# An antibody Fv against an Acidobacteriota cohesin domain-containing protein

The starting design was an antibody Fv that sat across several strands and adjoining loops of its target, a cohesin domain-containing protein from Acidobacteriota. All structures and binding outcomes here were computed, not measured.

Target sequence: MTQPAGSTFAVNVLLTGAQNVYSVPLQVSYDPKVLQVVNVSNGGLLSQDGQAVALVHRDDEQSGALQITATRPPGSAGISGQGAVVTLTFMAKASGQSTLTISKGGAKDPSMQSLPVSGAVATVTVQ

Starting design: VH: EVQLVESGGGLVQPGGSLRLSCAASGFTSSSYLMHWVRQAPGKGLEWVASIWTDTGSTYYADSVKGRFTISADTSKNTAYLQMNSLRAEDTAVYYCARDSKDFNRGWFWYWGQGTLVTVSS VL: DIQMTQSPSSLSASVGDRVTITCRASQSSYNYYAWYQQKPGKAPKLLIYSASNLASGVPSRFSGSRSGTDFTLTISSLQPEDFATYYCQQVIETPFTFGQGTKVEIK

Predicted starting complex, target first:
Amino acid sequence: MTQPAGSTFAVNVLLTGAQNVYSVPLQVSYDPKVLQVVNVSNGGLLSQDGQAVALVHRDDEQSGALQITATRPPGSAGISGQGAVVTLTFMAKASGQSTLTISKGGAKDPSMQSLPVSGAVATVTVQ
Amino acid sequence: EVQLVESGGGLVQPGGSLRLSCAASGFTSSSYLMHWVRQAPGKGLEWVASIWTDTGSTYYADSVKGRFTISADTSKNTAYLQMNSLRAEDTAVYYCARDSKDFNRGWFWYWGQGTLVTVSS
Amino acid sequence: DIQMTQSPSSLSASVGDRVTITCRASQSSYNYYAWYQQKPGKAPKLLIYSASNLASGVPSRFSGSRSGTDFTLTISSLQPEDFATYYCQQVIETPFTFGQGTKVEIK
């Protein structure tokens, strides 16, 4: 995807084929010389039944490592379906390319049992 | 306490040059977005330029491209605006501003008091 | 570029009135809009960021809202210290454009 330098843009982290998902930890690697993390917000999938979603995140701007956990309320059922788990908002700082490496490993059902998920890789070109 | 203090304004002839400074204090991060915003007498706010202090990436308003250069010296916590080929329409109070670095960022969170630049024959 | 069209250009109101100022963005996009208050001879002061979030130290009578490309600053009960000029701004992409300003005068 291509973005102008000095612009703000969003990336949706999609989960397809979700079955009984309660909590999703995410790790995002990016190039901090090219991109700045601006915000992490609910994507809608985990709240599609109207329940709130807890988002915990930590951004290490020096290494370009962003860790996120999106979790449904205690005692709630898992969600099945497809959609965005979180929305990541960036500002494009400088011309160049940044690889976004997104890990979805460790997704959990309401009993905290692991669910099979796969990571994602994307490239953002800033002009 | 976060503080921004502009300096370097004054009276200058058309075609002349000035260098504005924005000294920052109370900040603990070297990676932030600094801005210059100007306001002509009796007029509204106009964004002029911005710089990422970590990478030196810069952005300019079309009205100043090629004439103004924004820069930063992180060792002095100071941003600069070098203004060349000044015109009467550059007459304004020049403010510096800086982002908050807080979650869900505000980009123009902190402002200095402003410094007046008058371009007049 | 994103243009910000602000209205009205000026208004007069009495202490205690509810005041509404509107800004329209030329494009619908992310939620990165701000409102500022500026008193004569002073720097602008951030009131609202991200369309609806109140900046630190700003009285709760100020609020911001968004409907599509329309952004609204509301002062629920105008106070004497609120007469000032107000500006909206988009901070989504360069050039970071401001609205033209709204001067609020106390009757």

Binder residues are marked HC (heavy chain) or LC (light chain), and unmarked residues are the target's. Numbering is sequential along each chain.

The light chain lay along the target's G6–A10 strand, hydrogen bonding to its backbone. CDR-H2 gathered around K93, with HC W52 packed against Q36, M91 and K93, and HC D54 forming a salt bridge to that lysine. CDR-H3 reached Q36, N39 and E61.

## Round 1

The first mutations were HC T55→I, HC N104→H and LC F96→L. The threonine had rested on K33 and the asparagine on N39, while the phenylalanine grazed G6 and M91. Together they made for a much worse predicted binder.

HC I55 added K93 to its contacts, HC H104 hydrogen bonded to N39, and LC L96 lost touch with the target. These modest changes did not explain so large a drop.

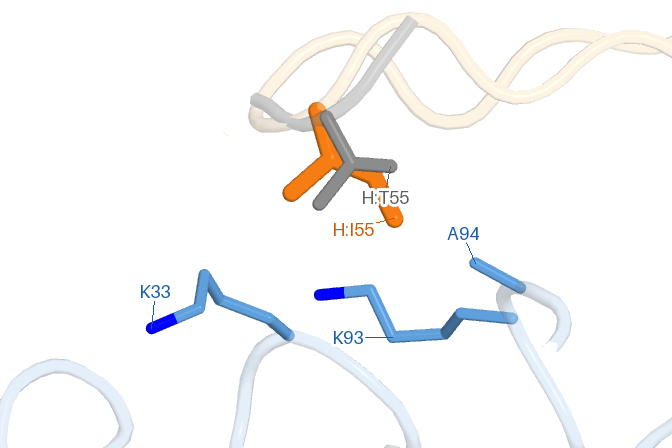
HC T55→I is shown near target K33, K93 and A94, with the old side chain gray, the new one orange and target residues blue. Only one of the repeated predictions is pictured each time, with dashes for its possible hydrogen bonds; the description keeps to bonds found in a majority of the models.

## Round 2

The starting sequence, still the working design, received HC R105→Y, LC Y30→M and LC Y32→V. The arginine had touched Q36, LC Y30 had covered T8, F9 and A10, and LC Y32 had met V38 and T89. With these in the sequence, predicted affinity was lower.

HC Y105 moved onto V38 and T89, which LC V32 did not reach. LC M30 touched T8, F9 and T89 but lacked the tyrosine's hydrogen bond to the A10 backbone, one plausible cost.

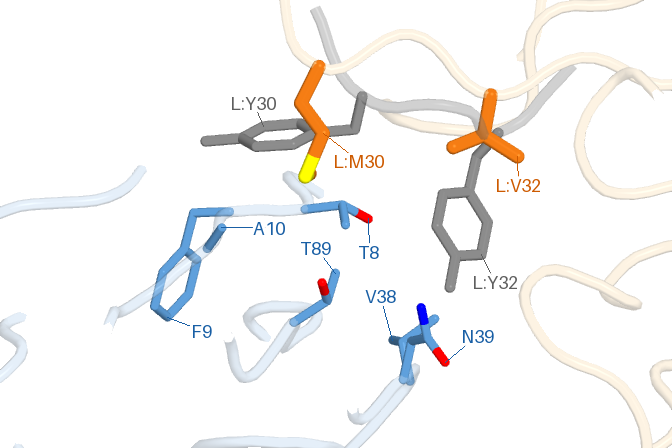
LC Y30→M and LC Y32→V are shown with target T8, F9, A10, V38 and T89.

## Round 3

HC T55→D and HC R105→N replaced the residues lying against K33 and Q36, respectively. The pair was a large loss for modelled binding.

The Fv could not be placed reliably, so there was no telling whether the new aspartate paired with K33.

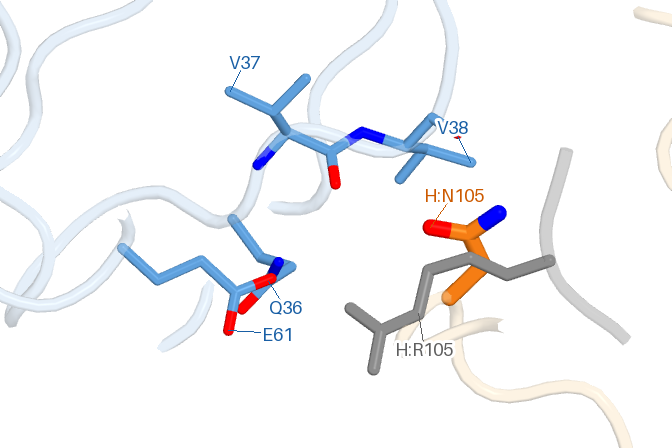
HC R105→N is laid onto the earlier design's pose beside target Q36, V37, V38 and E61.

## Round 4

HC R105→L altered the Q36 contact, LC I92→H a residue whose backbone bonded to T8, and LC F96→M a marginal neighbour of G6 and M91. The result was expected to be a far worse binder.

No dependable binding mode emerged. Losing the arginine's charge near E61 may have mattered, but the three effects were inseparable.

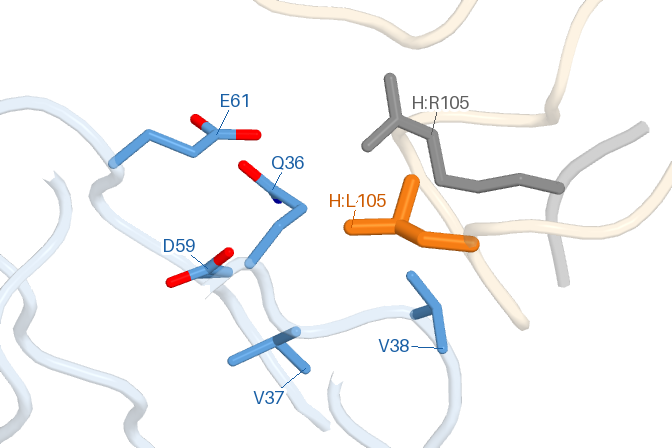
HC R105→L is shown with target Q36, V37, V38, D59 and E61.

## Round 5

LC Y32→H changed the ring on V38 and T89, and LC I92→F enlarged the residue paired with T8. Once both were present, computed affinity was much lower.

The complex was too uncertain to read. Beta-branched residues such as isoleucine favor an extended backbone, so phenylalanine may have supported the pairing less well.

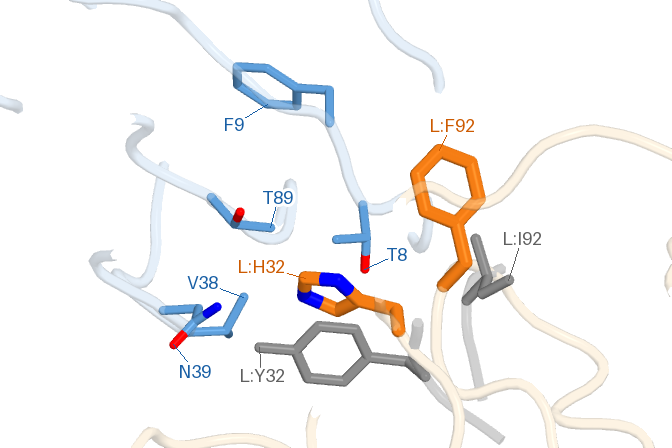
LC Y32→H and LC I92→F are shown with target T8, F9, V38, N39 and T89.

## Round 6

HC R105→Y, at the Q36 contact, came with LC T94→S, where the backbone bonded to G6. The combination was a large predicted loss.

HC Y105 leaned on V38, and LC S94 kept the bond. Its survival cast suspicion on the missing arginine, although threonine's methyl group could also have helped shape CDR-L3.

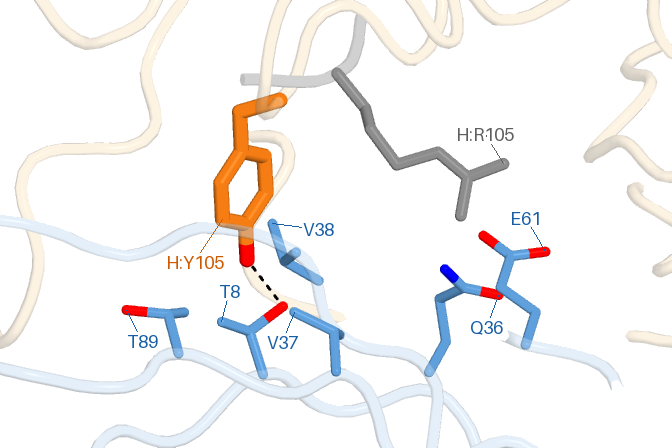
HC R105→Y is shown with target Q36, V38, E61 and T89.

## Round 7

This round combined HC W52→Y, HC S57→A and HC R105→E. The tryptophan had spanned Q36, M91 and K93, the serine had touched A94 and bonded to the K93 backbone, and the arginine had met Q36. They made for a much worse binder in the prediction.

No credible placement was found. A smaller ring, a missing serine hydroxyl and a negative charge near E61 were all possible causes.

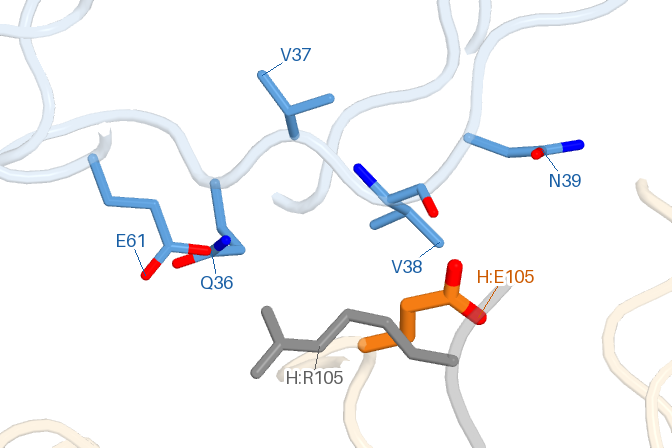
HC R105→E is overlaid on the earlier design's pose near target Q36, V38, N39 and E61.

## Round 8

HC L33→F changed a contact with M91, HC F103→L a residue with no lasting contact, and LC Y32→L the ring against V38 and T89. With all three in place, expected affinity was far lower.

The Fv's position was unresolved, leaving no contacts by which to assign blame.

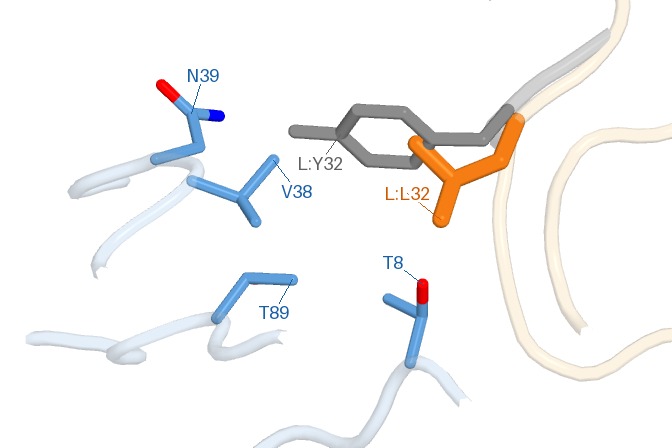
LC Y32→L is laid onto the earlier design's pose with target T8, V38, N39 and T89.

## Round 9

HC Y59→D was combined with HC F103→L and HC N104→R. The tyrosine had covered A5 and G6 and bonded to the K93 backbone, the phenylalanine had no regular partner, and the asparagine had touched N39. The set was a heavy loss for computed binding.

The new contacts were uncertain, but aspartate was probably too short to bridge two target segments as tyrosine had.

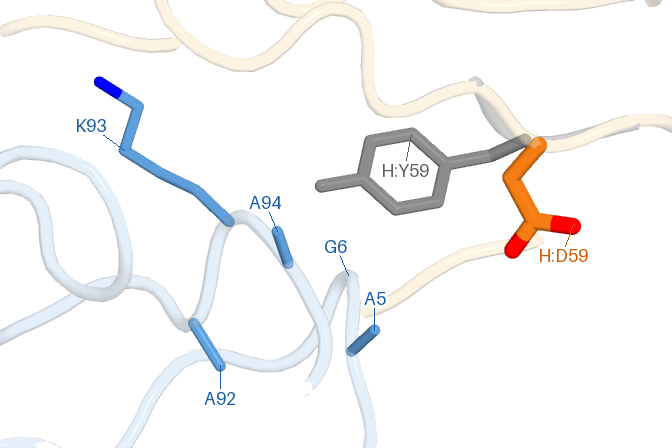
HC Y59→D is overlaid on the earlier design's pose near target A5, G6, A92, K93 and A94.

## Round 10

The mutations were HC S31→D, HC L33→K and LC F96→P. The serine had brushed K93, the leucine had packed against M91, and the phenylalanine had skimmed G6 and M91. They made for a far worse modelled binder.

No trustworthy arrangement resulted. Lysine may have put a charge beside the nonpolar M91, and proline may have distorted CDR-L3.

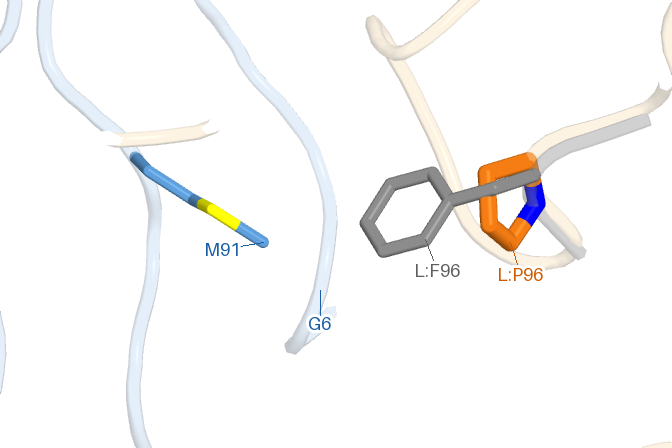
LC F96→P is laid onto the earlier design's pose beside target G6 and M91.

## Round 11

HC Y59→N replaced the ring linking A5, G6 and K93, and LC Y32→L the one on V38 and T89. With both installed, predicted affinity was much lower.

Again the docking was uncertain. As in round 9, shortening HC Y59 plausibly broke its bridge, though that mutation was not tested alone.

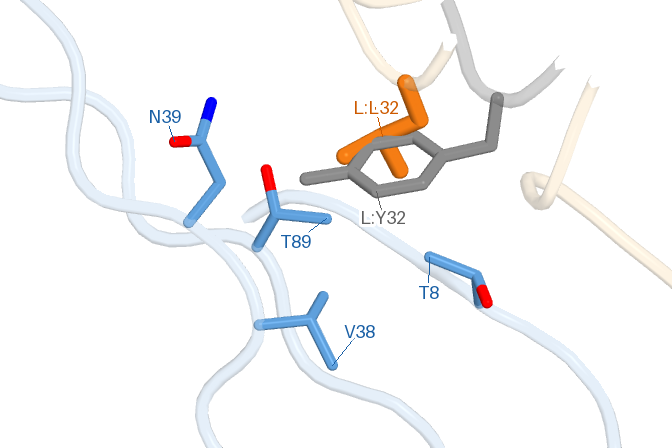
LC Y32→L is shown with target T8, V38, N39 and T89.

## Round 12

HC G106→L added a side chain where glycine had made no sustained contact, and LC E93→R reversed the charge of the residue on S7. The pair was a gain for predicted binding and was carried into the working design.

HC L106 packed against V38 and M91, while LC R93 stayed on S7. HC Y59 also reached M91, and HC R105 left Q36. Leucine covering a hydrophobic patch seemed the likeliest reason, but the charge reversal could have contributed.

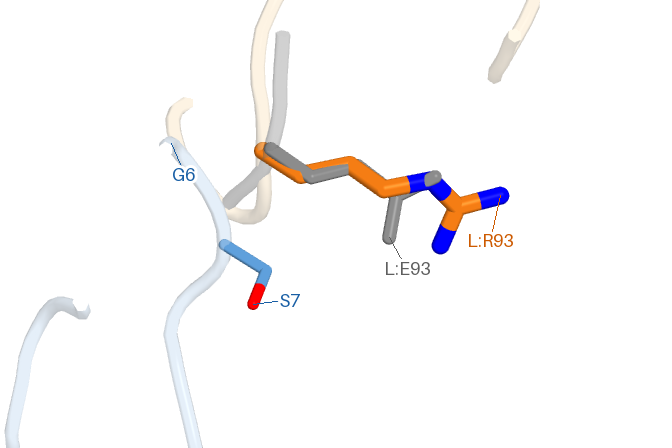
LC E93→R is shown with target G6 and S7.

## Round 13

The new working design received HC S30→L, HC Y59→V and HC R105→W. The serine had no stable contact, and the tyrosine had joined A5, G6, M91 and K93. The arginine had by now packed against V38, bonded to it backbone to backbone, and formed a salt bridge with E61. The three made for a much worse predicted binder.

The binding geometry was unreliable. Valine could not supply tyrosine's hydroxyl, nor tryptophan arginine's charge, and either deficit may have counted.

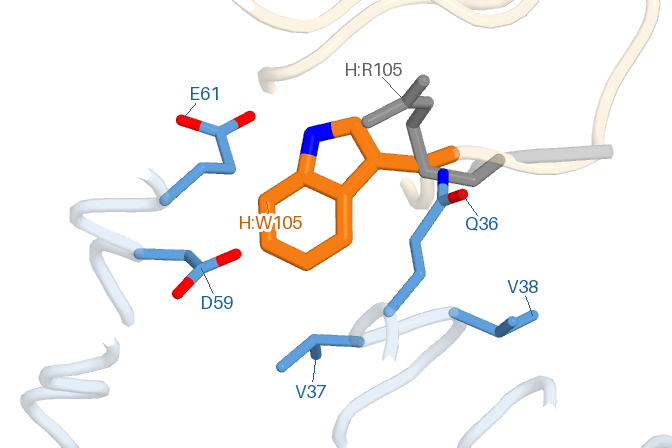
HC R105→W is shown with target Q36, V37, V38, D59 and E61.

## Round 14

HC S29→L changed a residue without a regular target partner, HC T55→V the contact with K33, and LC Y32→L the contact with V38 and T89. Once these were in the sequence, computed affinity was higher, and all three joined the working design.

HC L29 stayed clear of the target, HC V55 kept K33, and LC L32 settled against T8. HC R105 shifted its packing from V38 to Q36. These contacts did not clearly explain the gain. The same light-chain leucine had accompanied losses in rounds 8 and 11, so either its companions had been responsible or HC L106, now covering V38, had made the tyrosine dispensable.

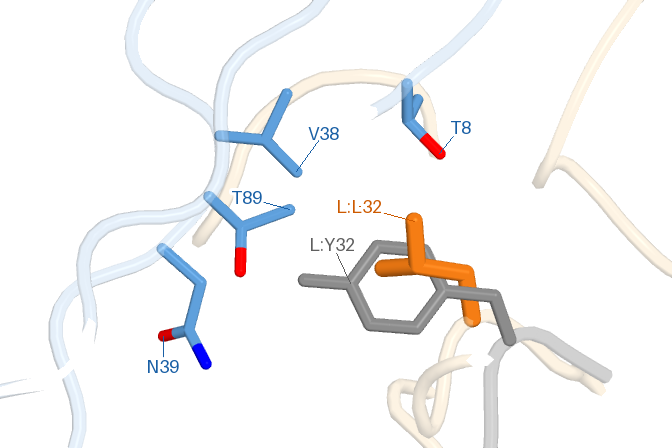
LC Y32→L is drawn among target T8, V38, N39 and T89.

## Round 15

HC R105→K, HC L106→I and LC I92→S came next. The arginine had engaged Q36 and E61, the leucine V38 and M91, and the isoleucine's backbone T8. The set was a loss for modelled binding and was not kept.

Each replacement preserved those contacts, LC S92 added a hydrogen bond to T8, and LC F96 closed on M91. However, HC N104 lost its packing and hydrogen bond with N39, suggesting that a shift in CDR-H3 outweighed the additions.

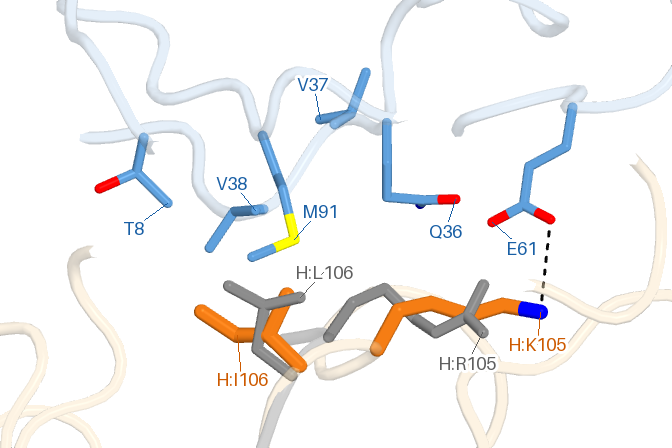
HC R105→K and HC L106→I are shown with target Q36, V38, E61 and M91.

## Round 16

HC S57→E replaced the serine bonded to the K93 backbone, and HC L106→P the leucine on V38 and M91. They were expected to make a far worse binder.

HC E57 lay against K93 and A94 without the hydrogen bond, and HC P106 had no lasting hold on the target. Both the lost bond and the lost hydrophobic packing probably contributed.

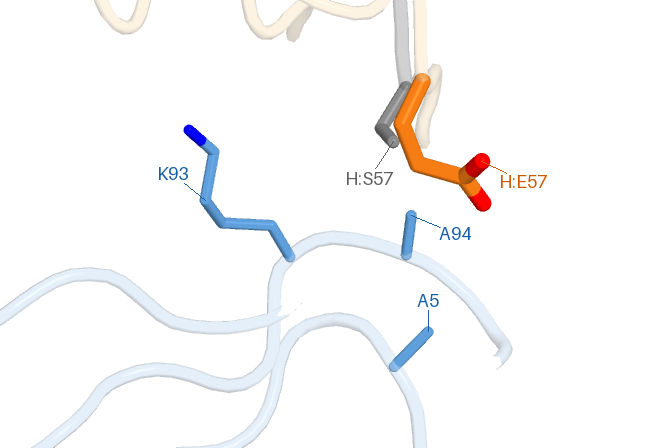
HC S57→E is shown with target A5, K93 and A94.

## Round 17

HC R105→L and LC R93→N replaced two arginines, the first engaging Q36 and E61 and the second touching S7. With both mutations present, predicted affinity was much lower.

HC L105 kept Q36 but lost the salt bridge, while LC N93 kept S7 and bonded to the T8 backbone. Packing also appeared between HC L33 and M91, LC Y30 and T8, and LC L32 and V38. The positive charges, particularly the one facing E61, were apparently worth more than these additions.

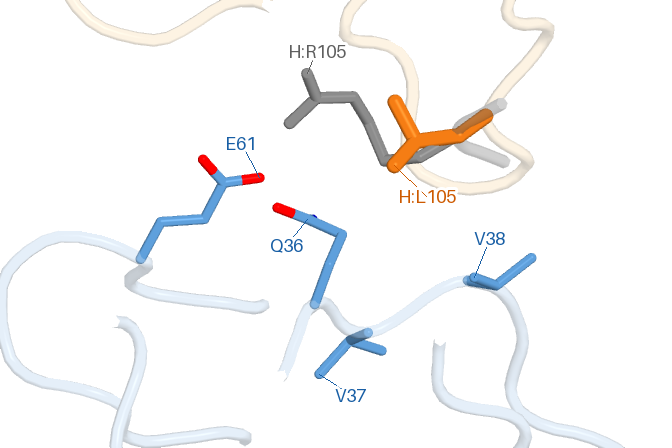
HC R105→L is shown with target Q36, V37, V38 and E61.

## The resulting design

The best design came from round 14 and carried HC S29→L, HC T55→V, HC G106→L, LC Y32→L and LC E93→R. It was predicted to bind far better than the start, and its interface was modelled with confidence.

Final design: VH: EVQLVESGGGLVQPGGSLRLSCAASGFTLSSYLMHWVRQAPGKGLEWVASIWTDVGSTYYADSVKGRFTISADTSKNTAYLQMNSLRAEDTAVYYCARDSKDFNRLWFWYWGQGTLVTVSS VL: DIQMTQSPSSLSASVGDRVTITCRASQSSYNLYAWYQQKPGKAPKLLIYSASNLASGVPSRFSGSRSGTDFTLTISSLQPEDFATYYCQQVIRTPFTFGQGTKVEIK

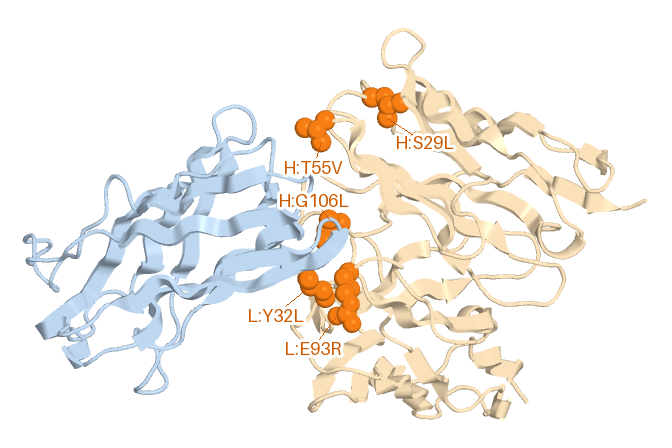
The whole final complex is shown with the target pale blue, the binder pale orange and side chains that differ from the start as orange spheres.

## What the predictions favored

Mutations always came in groups, so preferences at single positions remained inferences. Along the G6–A10 strand, the predictions favored backbone pairing through LC I92 and LC T94, both beta-branched, with the tyrosine LC Y30 bonding to A10. Beside them, LC L32 and LC R93 were accommodated.

Around K93, they favored the large aromatics HC W52 and HC Y59, the acidic HC D54 and the small hydroxyl of HC S57, with the compact HC V55 against K33. In CDR-H3, they favored the hydrophobic HC L106 over V38 and M91, the polar HC N104 at N39, and the long, positive HC R105 reaching Q36 and E61.

The changes to avoid were shortening HC Y59, removing the hydroxyl of HC S57, putting proline in either CDR3 at the positions tried, and replacing HC R105. Every variant lacking that arginine had weaker predicted binding, even the one with lysine. Extra contacts elsewhere did not rescue designs that gave up these interactions.